# Lab notebook: an antibody Fv against a DUF559 domain-containing protein

The target was a DUF559 domain-containing protein from Robiginitomaculaceae.

Target sequence: MDRQTKIKLAGKLRRTQSNAEAIFWREVRGRLLAGFKFRRQVPIDKYIADFVCESIKLIVELDGHQHADAEKADMARTDVLKSKGYHVIRFWNHEVYDNLDGVIAEVLRVLEVASNREI

Starting design, antibody heavy (H:) and light (L:) variable domains: VH: EVQLVESGGGLVQPGGSLRLSCAASGFNLLYDIIHWVRQAPGKGLEWVASIFAYRGSTYYADSVKGRFTISADTSKNTAYLQMNSLRAEDTAVYYCARPLRGPHPRGGFAYWGQGTLVTVSS VL: DIQMTQSPSSLSASVGDRVTITCRASQSIRSYLAWYQQKPGKAPKLLIYSASTLQSGVPSRFSGSRSGTDFTLTISSLQPEDFATYYCQQYYSPPTTFGEGTKVEIK

Here is the predicted structure of the unmutated complex.
Amino acid sequence: MDRQTKIKLAGKLRRTQSNAEAIFWREVRGRLLAGFKFRRQVPIDKYIADFVCESIKLIVELDGHQHADAEKADMARTDVLKSKGYHVIRFWNHEVYDNLDGVIAEVLRVLEVASNREI
Amino acid sequence: EVQLVESGGGLVQPGGSLRLSCAASGFNLLYDIIHWVRQAPGKGLEWVASIFAYRGSTYYADSVKGRFTISADTSKNTAYLQMNSLRAEDTAVYYCARPLRGPHPRGGFAYWGQGTLVTVSS
Amino acid sequence: DIQMTQSPSSLSASVGDRVTITCRASQSIRSYLAWYQQKPGKAPKLLIYSASTLQSGVPSRFSGSRSGTDFTLTISSLQPEDFATYYCQQYYSPPTTFGEGTKVEIK
Repeated sequence: MDRQTKIKLAGKLRRTQSNAEAIFWREVRGRLLAGFKFRRQVPIDKYIADFVCESIKLIVELDGHQHADAEKADMARTDVLKSKGYHVIRFWNHEVYDNLDGVIAEVLRVLEVASNREI
Repeated sequence: EVQLVESGGGLVQPGGSLRLSCAASGFNLLYDIIHWVRQAPGKGLEWVASIFAYRGSTYYADSVKGRFTISADTSKNTAYLQMNSLRAEDTAVYYCARPLRGPHPRGGFAYWGQGTLVTVSS
Repeated sequence: DIQMTQSPSSLSASVGDRVTITCRASQSIRSYLAWYQQKPGKAPKLLIYSASTLQSGVPSRFSGSRSGTDFTLTISSLQPEDFATYYCQQYYSPPTTFGEGTKVEIK
């Protein structure tokens, strides 16, 4: 793959990821999601978590297309974040685009469980 | 325990109307997506409609769009399916269902009611 | 909409047989696939979700697998209580859609 093709591909991947993150952020910013405070791009250990609700130690990660190498790296990342006391849930970027209601419903369920709300 | 109980089924003539109820207990309907799924006699499962009360989202199968309306009363923890302009092909057992909860993808429907029969016959 | 093509529509098998049922998705659904068992007069029962994860309380003779857009439900040793109709469902993208069903009859 030549240099210009690599640069073009990297730019496309960054734009796709940031669009999904912007959609999700719009739903959770300003305590909009059931009054919980979310932060984005939060440094934890050697990683930067996409979204964190610190009060319940929840991390929400939005992922691009997965393949075998990325799955192994995701497991290692999740293990480190779990060792720091966080619960990690992941969604594909396409889920944010195609099934935002499902994404939000799952985050709400996790928030309810972690805050000891009746389920 | 999570429970879903459908009611409101019955015999109705073509062109008539009927309202189904799905009473939920053991969880807050506001924070979950509720689905209606129907099964015509001797036939397979067909998704009909969904509601996510928290965001006010509603979704309909093409076969019922414009005739059916899904809604929720979160104070009663109950979802409704208003069925208008009923046709013979709407004859089915109607189930309400809720997805599996868990730390990963929102699984399939782990919770189903027992169903309520709607018969549309002249 | 994502179409789920399920086969066979029916099969007959003896107790102890290995039974295989397949679903093909019209496009990638990753592993967002569930399998259900339904007995006459009853609501569907979730057997498997995420293509291969066994639901709590489901016997280990049931298993699921994925190869691309092809999904398989396997019953390793058919039991008399497994006489039922089986459905697959994709929940990758709305609207959720079901396969046409496979009726498993005991010889």

Both the complexes and the binding outcomes below were computed from models of target and binder; none was measured. Residues are numbered sequentially along each chain.

## H:R55L

The first round took the starting design as the baseline and made one mutation, H:R55L. For the binder carrying it, association with the target was predicted to be strongly disfavored relative to the baseline. H:Arg55 sits in CDR-H2, where it formed salt bridges with target Glu27 and Asp101 and packed against Leu100 and Ile104. H:Leu55 kept only the Ile104 contact. H:His104 gained a hydrogen bond to target Glu95, which evidently did not compensate. The likely reason is charge: leucine cannot pair with two acidic residues. The baseline stayed as it was.

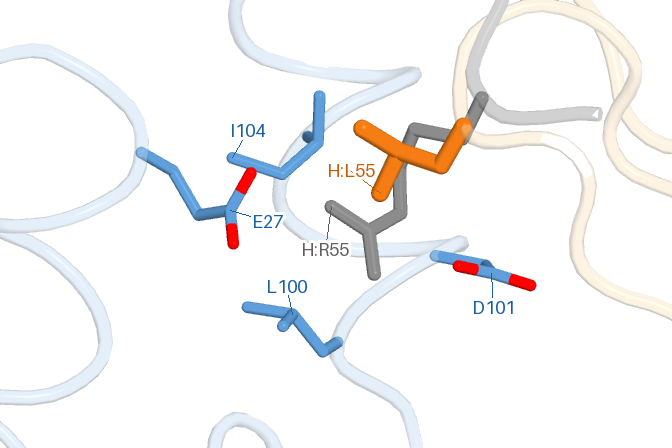
H:R55L in close-up, with the old side chain in gray, the new one in orange, and target residues Glu27, Leu100, Asp101 and Ile104 in blue. Here and below, any dashes link polar atoms that lie close in one sampled model; the text counts only contacts that most of the models share.

## H:R55W

The next round returned to the same CDR-H2 position with H:R55W. In terms of binding, this was predicted to be a large step backward from the baseline. The model did not settle on a trustworthy arrangement for the complex, so the contacts of H:Trp55 cannot be described. What can be said is that tryptophan carries no positive charge, so it could not replace the salt bridges from H:Arg55 to target Glu27 and Asp101. That probably contributed to the loss. The baseline was kept.

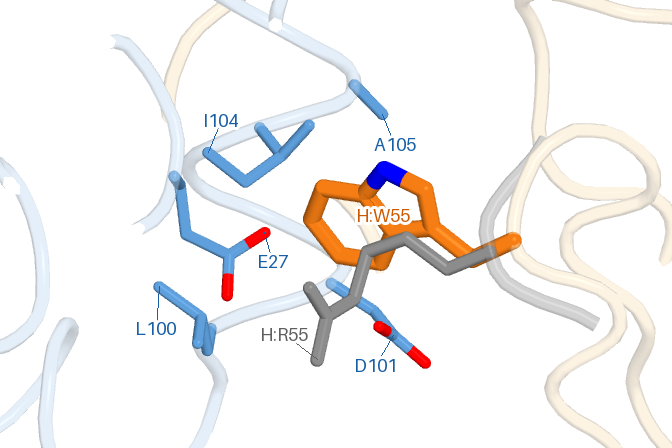
H:R55W laid onto the earlier design's pose, with target residues Glu27, Leu100, Asp101, Ile104 and Ala105.

## H:Y54I

This round moved one residue along CDR-H2, to H:Y54I. Scoring it suggested much poorer predicted binding to the target. H:Tyr54 had hydrogen-bonded to the backbone of target Leu32 and Ala34, in a loop, while packing against Leu33 and the helical Leu108. H:Ile54 still packed against Leu108, but the other contacts were gone. Isoleucine's side chain has no polar group, so it could not keep the hydrogen bonds, and this probably explains much of the drop. The baseline did not change.

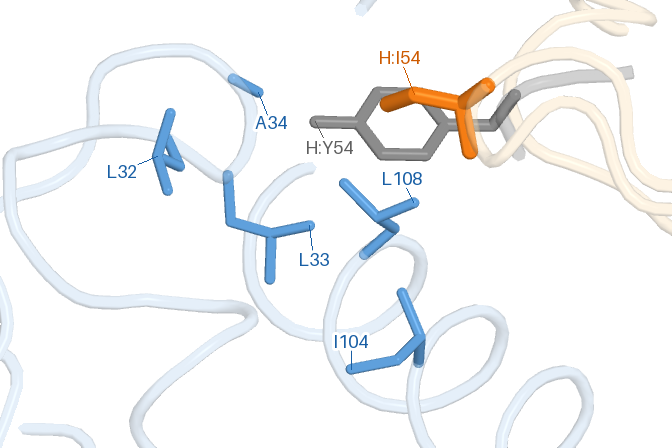
H:Y54I in close-up, with target residues Leu32, Leu33, Ala34, Ile104 and Leu108.

## H:R55E

Position 55 came up again, this time as H:R55E. Introducing the mutation sharply decreased the binder's predicted affinity for the target. As with tryptophan, the modeled complex was too uncertain for the new side chain's contacts to be read. The chemistry is still suggestive: glutamate reverses the charge of H:Arg55, so an attraction to target Glu27 and Asp101 would be expected to become a repulsion. The baseline still carried H:Arg55.

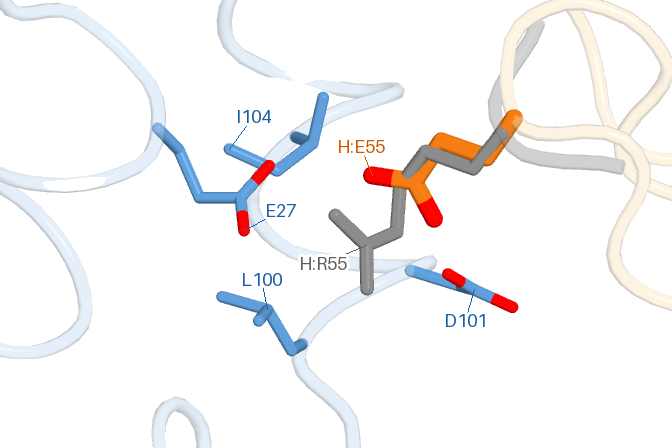
H:R55E laid onto the earlier design's pose, with target residues Glu27, Leu100, Asp101 and Ile104.

## H:F27M

Next came H:F27M, in CDR-H1. The predicted result was no real change in binding to the target. Neither H:Phe27 nor H:Met27 made a steady contact with it, which fits a quiet outcome: one nonpolar side chain replaced another away from the main contacts. H:His104 again picked up a hydrogen bond to target Glu95, with no visible benefit. The mutation was not carried forward.

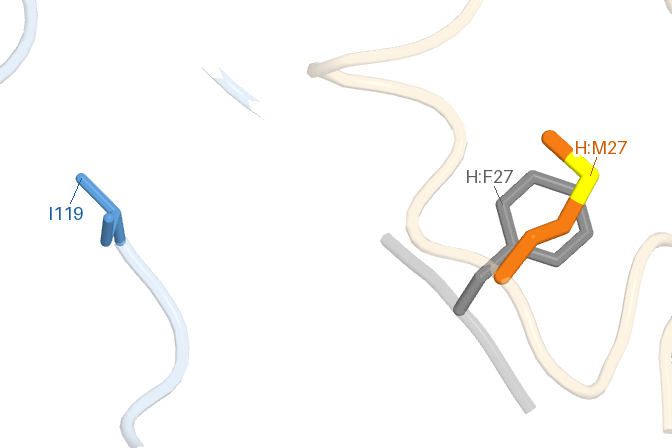
H:F27M in close-up, with target residue Ile119.

## L:P94L

This round turned to the light chain, with L:P94L in CDR-L3. Its effect on binding, judged against the baseline, was predicted to be neutral. L:Pro94 had only grazed target Asp98 and Asn99, and L:Leu94 made no steady contact. Elsewhere, H:Arg106 came to pack against target Glu95, while L:Tyr92 lost its packing against His94. With so little contact at position 94 to begin with, a small effect is unsurprising. The baseline stayed in place.

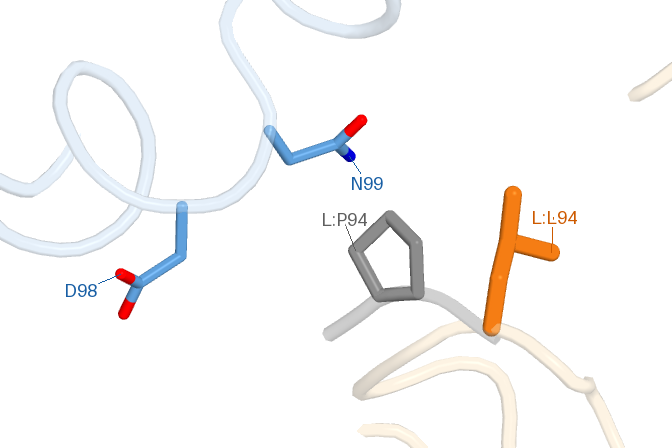
L:P94L in close-up, with target residues Asp98 and Asn99.

## H:D32S, H:S57R and L:R30K

Three mutations were made together: H:D32S in CDR-H1, H:S57R in CDR-H2 and L:R30K in CDR-L1. For the binder carrying all three, association with the target was predicted to be disfavored relative to the baseline. Position H:32 had no steady contact before or after. H:Ser57 had hydrogen-bonded to target Asp101, whereas H:Arg57 only packed against it. L:Arg30 had both hydrogen-bonded to and packed against target His94, and L:Lys30 kept just the packing. The two lost hydrogen bonds may have mattered, but this round cannot divide the blame among the three mutations. None was retained.

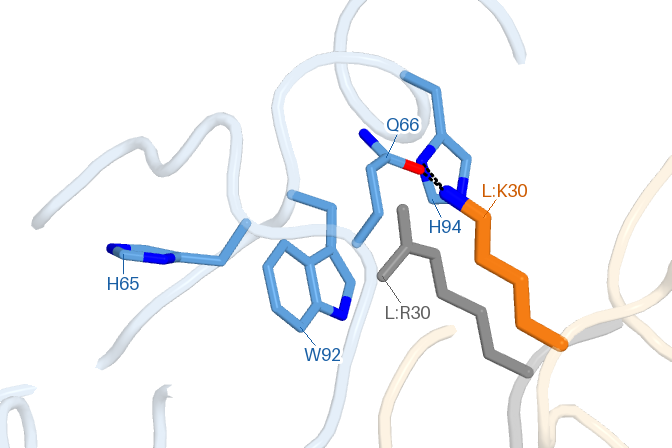
L:R30K in close-up, with target residues His65, Gln66, Trp92 and His94.

## H:D32Y

H:D32Y then tested the CDR-H1 position alone. In terms of binding, it was predicted to be a large step backward from the baseline. H:Asp32 had made no steady contact with the target, while H:Tyr32 packed against target Arg109. A contact was therefore gained and the prediction still fell, so the contact list does not explain the result. The much larger aromatic side chain may have disturbed its surroundings. H:Asp32 remained in the baseline.

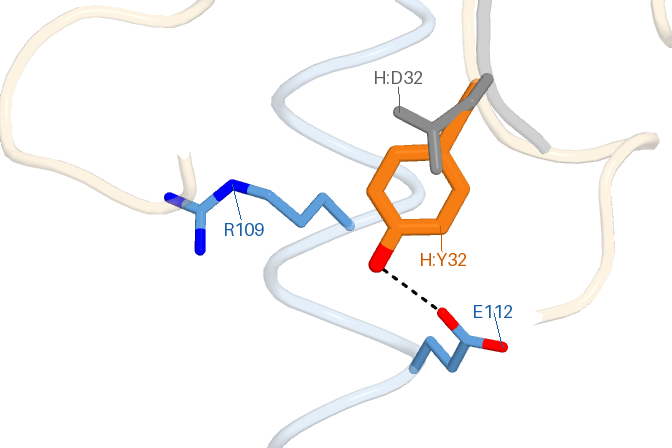
H:D32Y in close-up, with target residues Arg109 and Glu112.

## H:R106T

Attention moved to CDR-H3 with H:R106T. Scoring it suggested better predicted binding to the target, and it became the new baseline. Neither H:Arg106 nor H:Thr106 made a steady contact, so any benefit was presumably indirect. Nearby, H:His104 gained packing and a hydrogen bond with target Glu95, and H:Pro105 packed against Gly102; L:Tyr92 lost its packing against His94. The hydrogen bond from H:His104 had appeared in earlier rounds without any gain, so it is not a sufficient explanation.

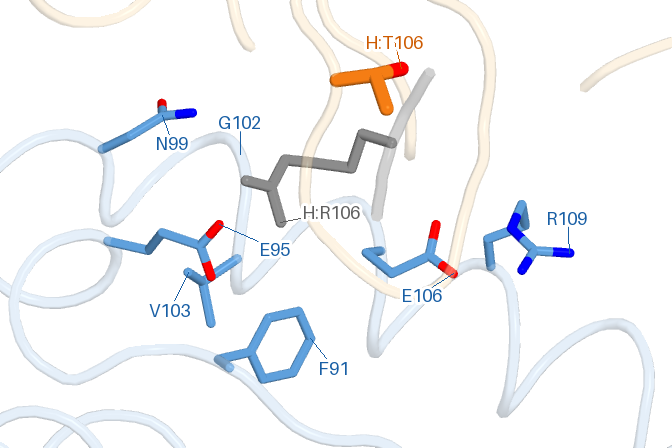
H:R106T in close-up, with target residues Phe91, Glu95, Asn99, Gly102, Val103, Glu106 and Arg109.

## H:L30R, L:Y92S and L:P95R

Another combined round introduced H:L30R in CDR-H1 with L:Y92S and L:P95R in CDR-L3. Together they increased the binder's predicted affinity for the target, and all three entered the baseline. The direct contacts hardly accounted for it. H:Arg30 and L:Arg95 made no steady contact, and L:Ser92 merely grazed target Asp98 and Asn99, where L:Tyr92 had grazed His94 and Asp98. H:Arg101 also no longer sat close to the like-charged target Arg109. Two added positive charges might suit a surface rich in acidic residues, but the mutations were not separated, so none can be credited.

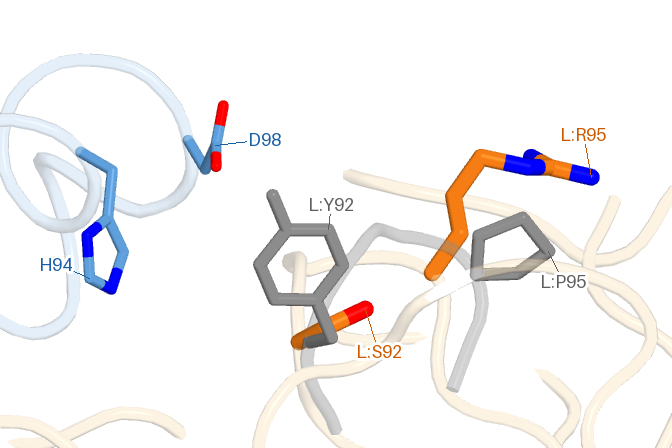
L:Y92S and L:P95R in close-up, with target residues His94 and Asp98.

## H:I33T, L:Y32K and L:S93A

This round combined H:I33T in CDR-H1, L:Y32K in CDR-L1 and L:S93A in CDR-L3. The prediction was that the set hurt binding to the target. H:Ile33 had packed against target Asp101 and Ala105, while H:Thr33 only brushed Asp101. L:Tyr32 had packed against and hydrogen-bonded to His94 and Glu95; L:Lys32 offered a salt bridge with Glu95 instead. Position L:93 grazed Asp98 either way, and H:Arg101 lost its packing against Arg109. Lost nonpolar and aromatic packing may have outweighed the new salt bridge, though the individual shares are unknown. The baseline was unchanged.

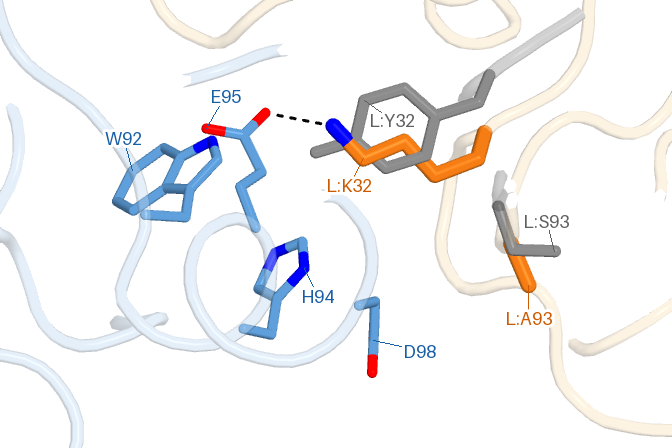
L:Y32K and L:S93A in close-up, with target residues Trp92, His94, Glu95 and Asp98.

## H:T106R

H:T106R put arginine back at the CDR-H3 position changed earlier, now in the newer baseline. Its effect on binding, judged against that baseline, was predicted to be neutral. Neither side chain made a steady contact with the target. The earlier preference for threonine therefore did not reappear, which suggests that it depended on the rest of the design. H:Thr106 stayed.

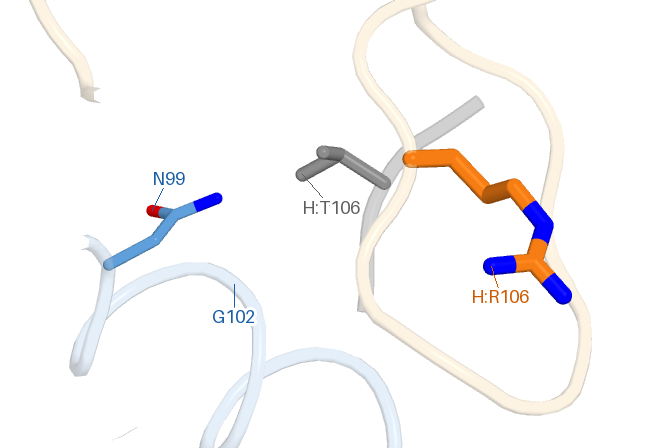
H:T106R in close-up, with target residues Asn99 and Gly102.

## H:H104N

The next mutation was H:H104N, also in CDR-H3. For the binder carrying it, predicted association with the target was on par with the baseline. H:His104 had packed against target Trp92 and Glu95 and hydrogen-bonded to Glu95; H:Asn104 packed against Phe91 instead. H:Pro105 lost its contacts with Phe91, Gly102 and Val103, and H:Arg101 came back near Arg109. So many lost contacts would suggest a penalty, and the model does not show why none appeared. H:His104 was kept.

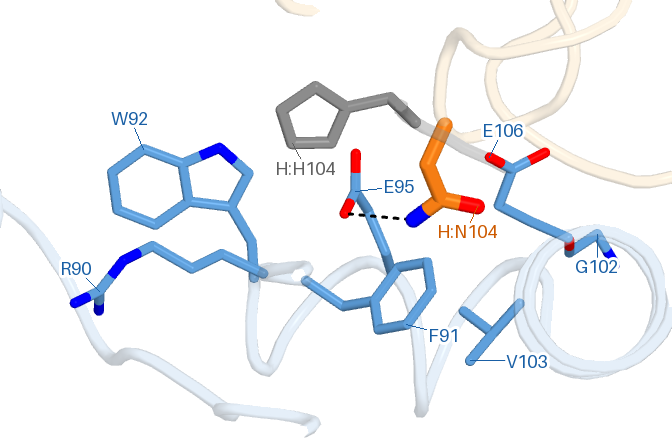
H:H104N in close-up, with target residues Arg90, Phe91, Trp92, Glu95, Gly102, Val103 and Glu106.

## H:Y31I

This round made H:Y31I in CDR-H1. In terms of binding, it was predicted to be an improvement over the baseline, and it was carried forward. H:Tyr31 had packed against target Leu108; H:Ile31 packed against Leu108, Glu112 and Ile119. Nearby, H:Asn28 gained a hydrogen bond to Glu112, and H:Arg30 gained one to the backbone of Ile119. H:Arg101 again lay near the like-charged Arg109. An aliphatic side chain plausibly suits the nonpolar Leu108 and Ile119.

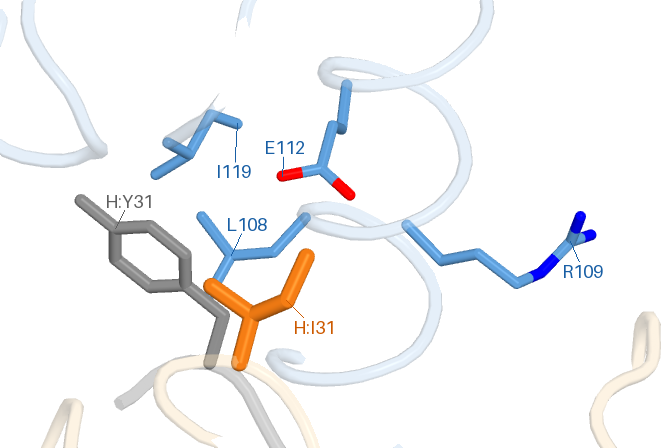
H:Y31I in close-up, with target residues Leu108, Arg109, Glu112 and Ile119.

## The final design

The overall best was the design from the H:Y31I round, which also carried H:L30R, H:R106T, L:Y92S and L:P95R. It was predicted to bind far better than the starting design, with a confidently modeled interface.

Final design, heavy and light variable domains: VH: EVQLVESGGGLVQPGGSLRLSCAASGFNLRIDIIHWVRQAPGKGLEWVASIFAYRGSTYYADSVKGRFTISADTSKNTAYLQMNSLRAEDTAVYYCARPLRGPHPTGGFAYWGQGTLVTVSS VL: DIQMTQSPSSLSASVGDRVTITCRASQSIRSYLAWYQQKPGKAPKLLIYSASTLQSGVPSRFSGSRSGTDFTLTISSLQPEDFATYYCQQYSSPRTTFGEGTKVEIK

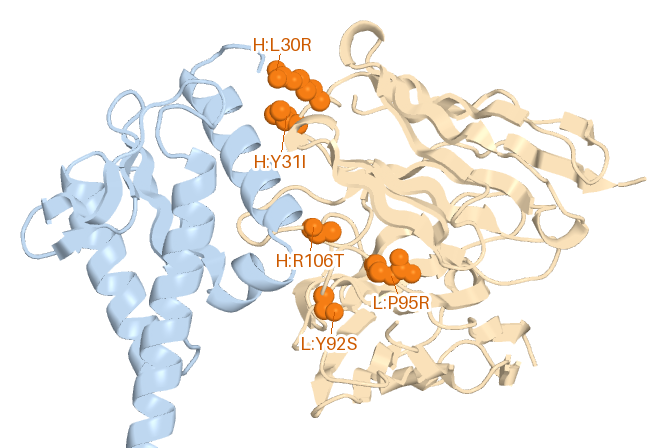
The whole final complex, with the target in pale blue, the binder in pale orange, and the side chains that differ from the start as orange spheres.

## What this target wants from a binder

The predictions most clearly favor a positive charge at H:55, facing target Glu27 and Asp101. Leucine, tryptophan and glutamate all fared far worse there, so neutral or acidic replacements are best avoided. They also favor tyrosine at H:54, which combines packing with hydrogen bonds to the backbone of Leu32 and Ala34; isoleucine kept only part of that.

At H:31, isoleucine was preferred to tyrosine, beside target Leu108 and Ile119. H:Phe52 packs along the same helix, against Asp101, Ile104, Ala105 and Leu108, but was never varied.

Other lessons are less certain. Keeping H:Ile33, H:Ser57, L:Arg30 and L:Tyr32 is sensible, yet their replacements were tested only in groups. H:Asp32 is worth keeping, since tyrosine alone was predicted to do much worse, although its contacts do not say why. The arginines at H:30 and L:95 and the serine at L:92 arrived together, so their separate values are unknown; H:Arg30 did later reach the backbone of Ile119.

H:27, H:104 and L:94 tolerated the single changes tried. At H:106, threonine helped in one background and made no difference in another. New contacts alone were a poor guide: H:Tyr32 gained one and was still predicted to bind far worse.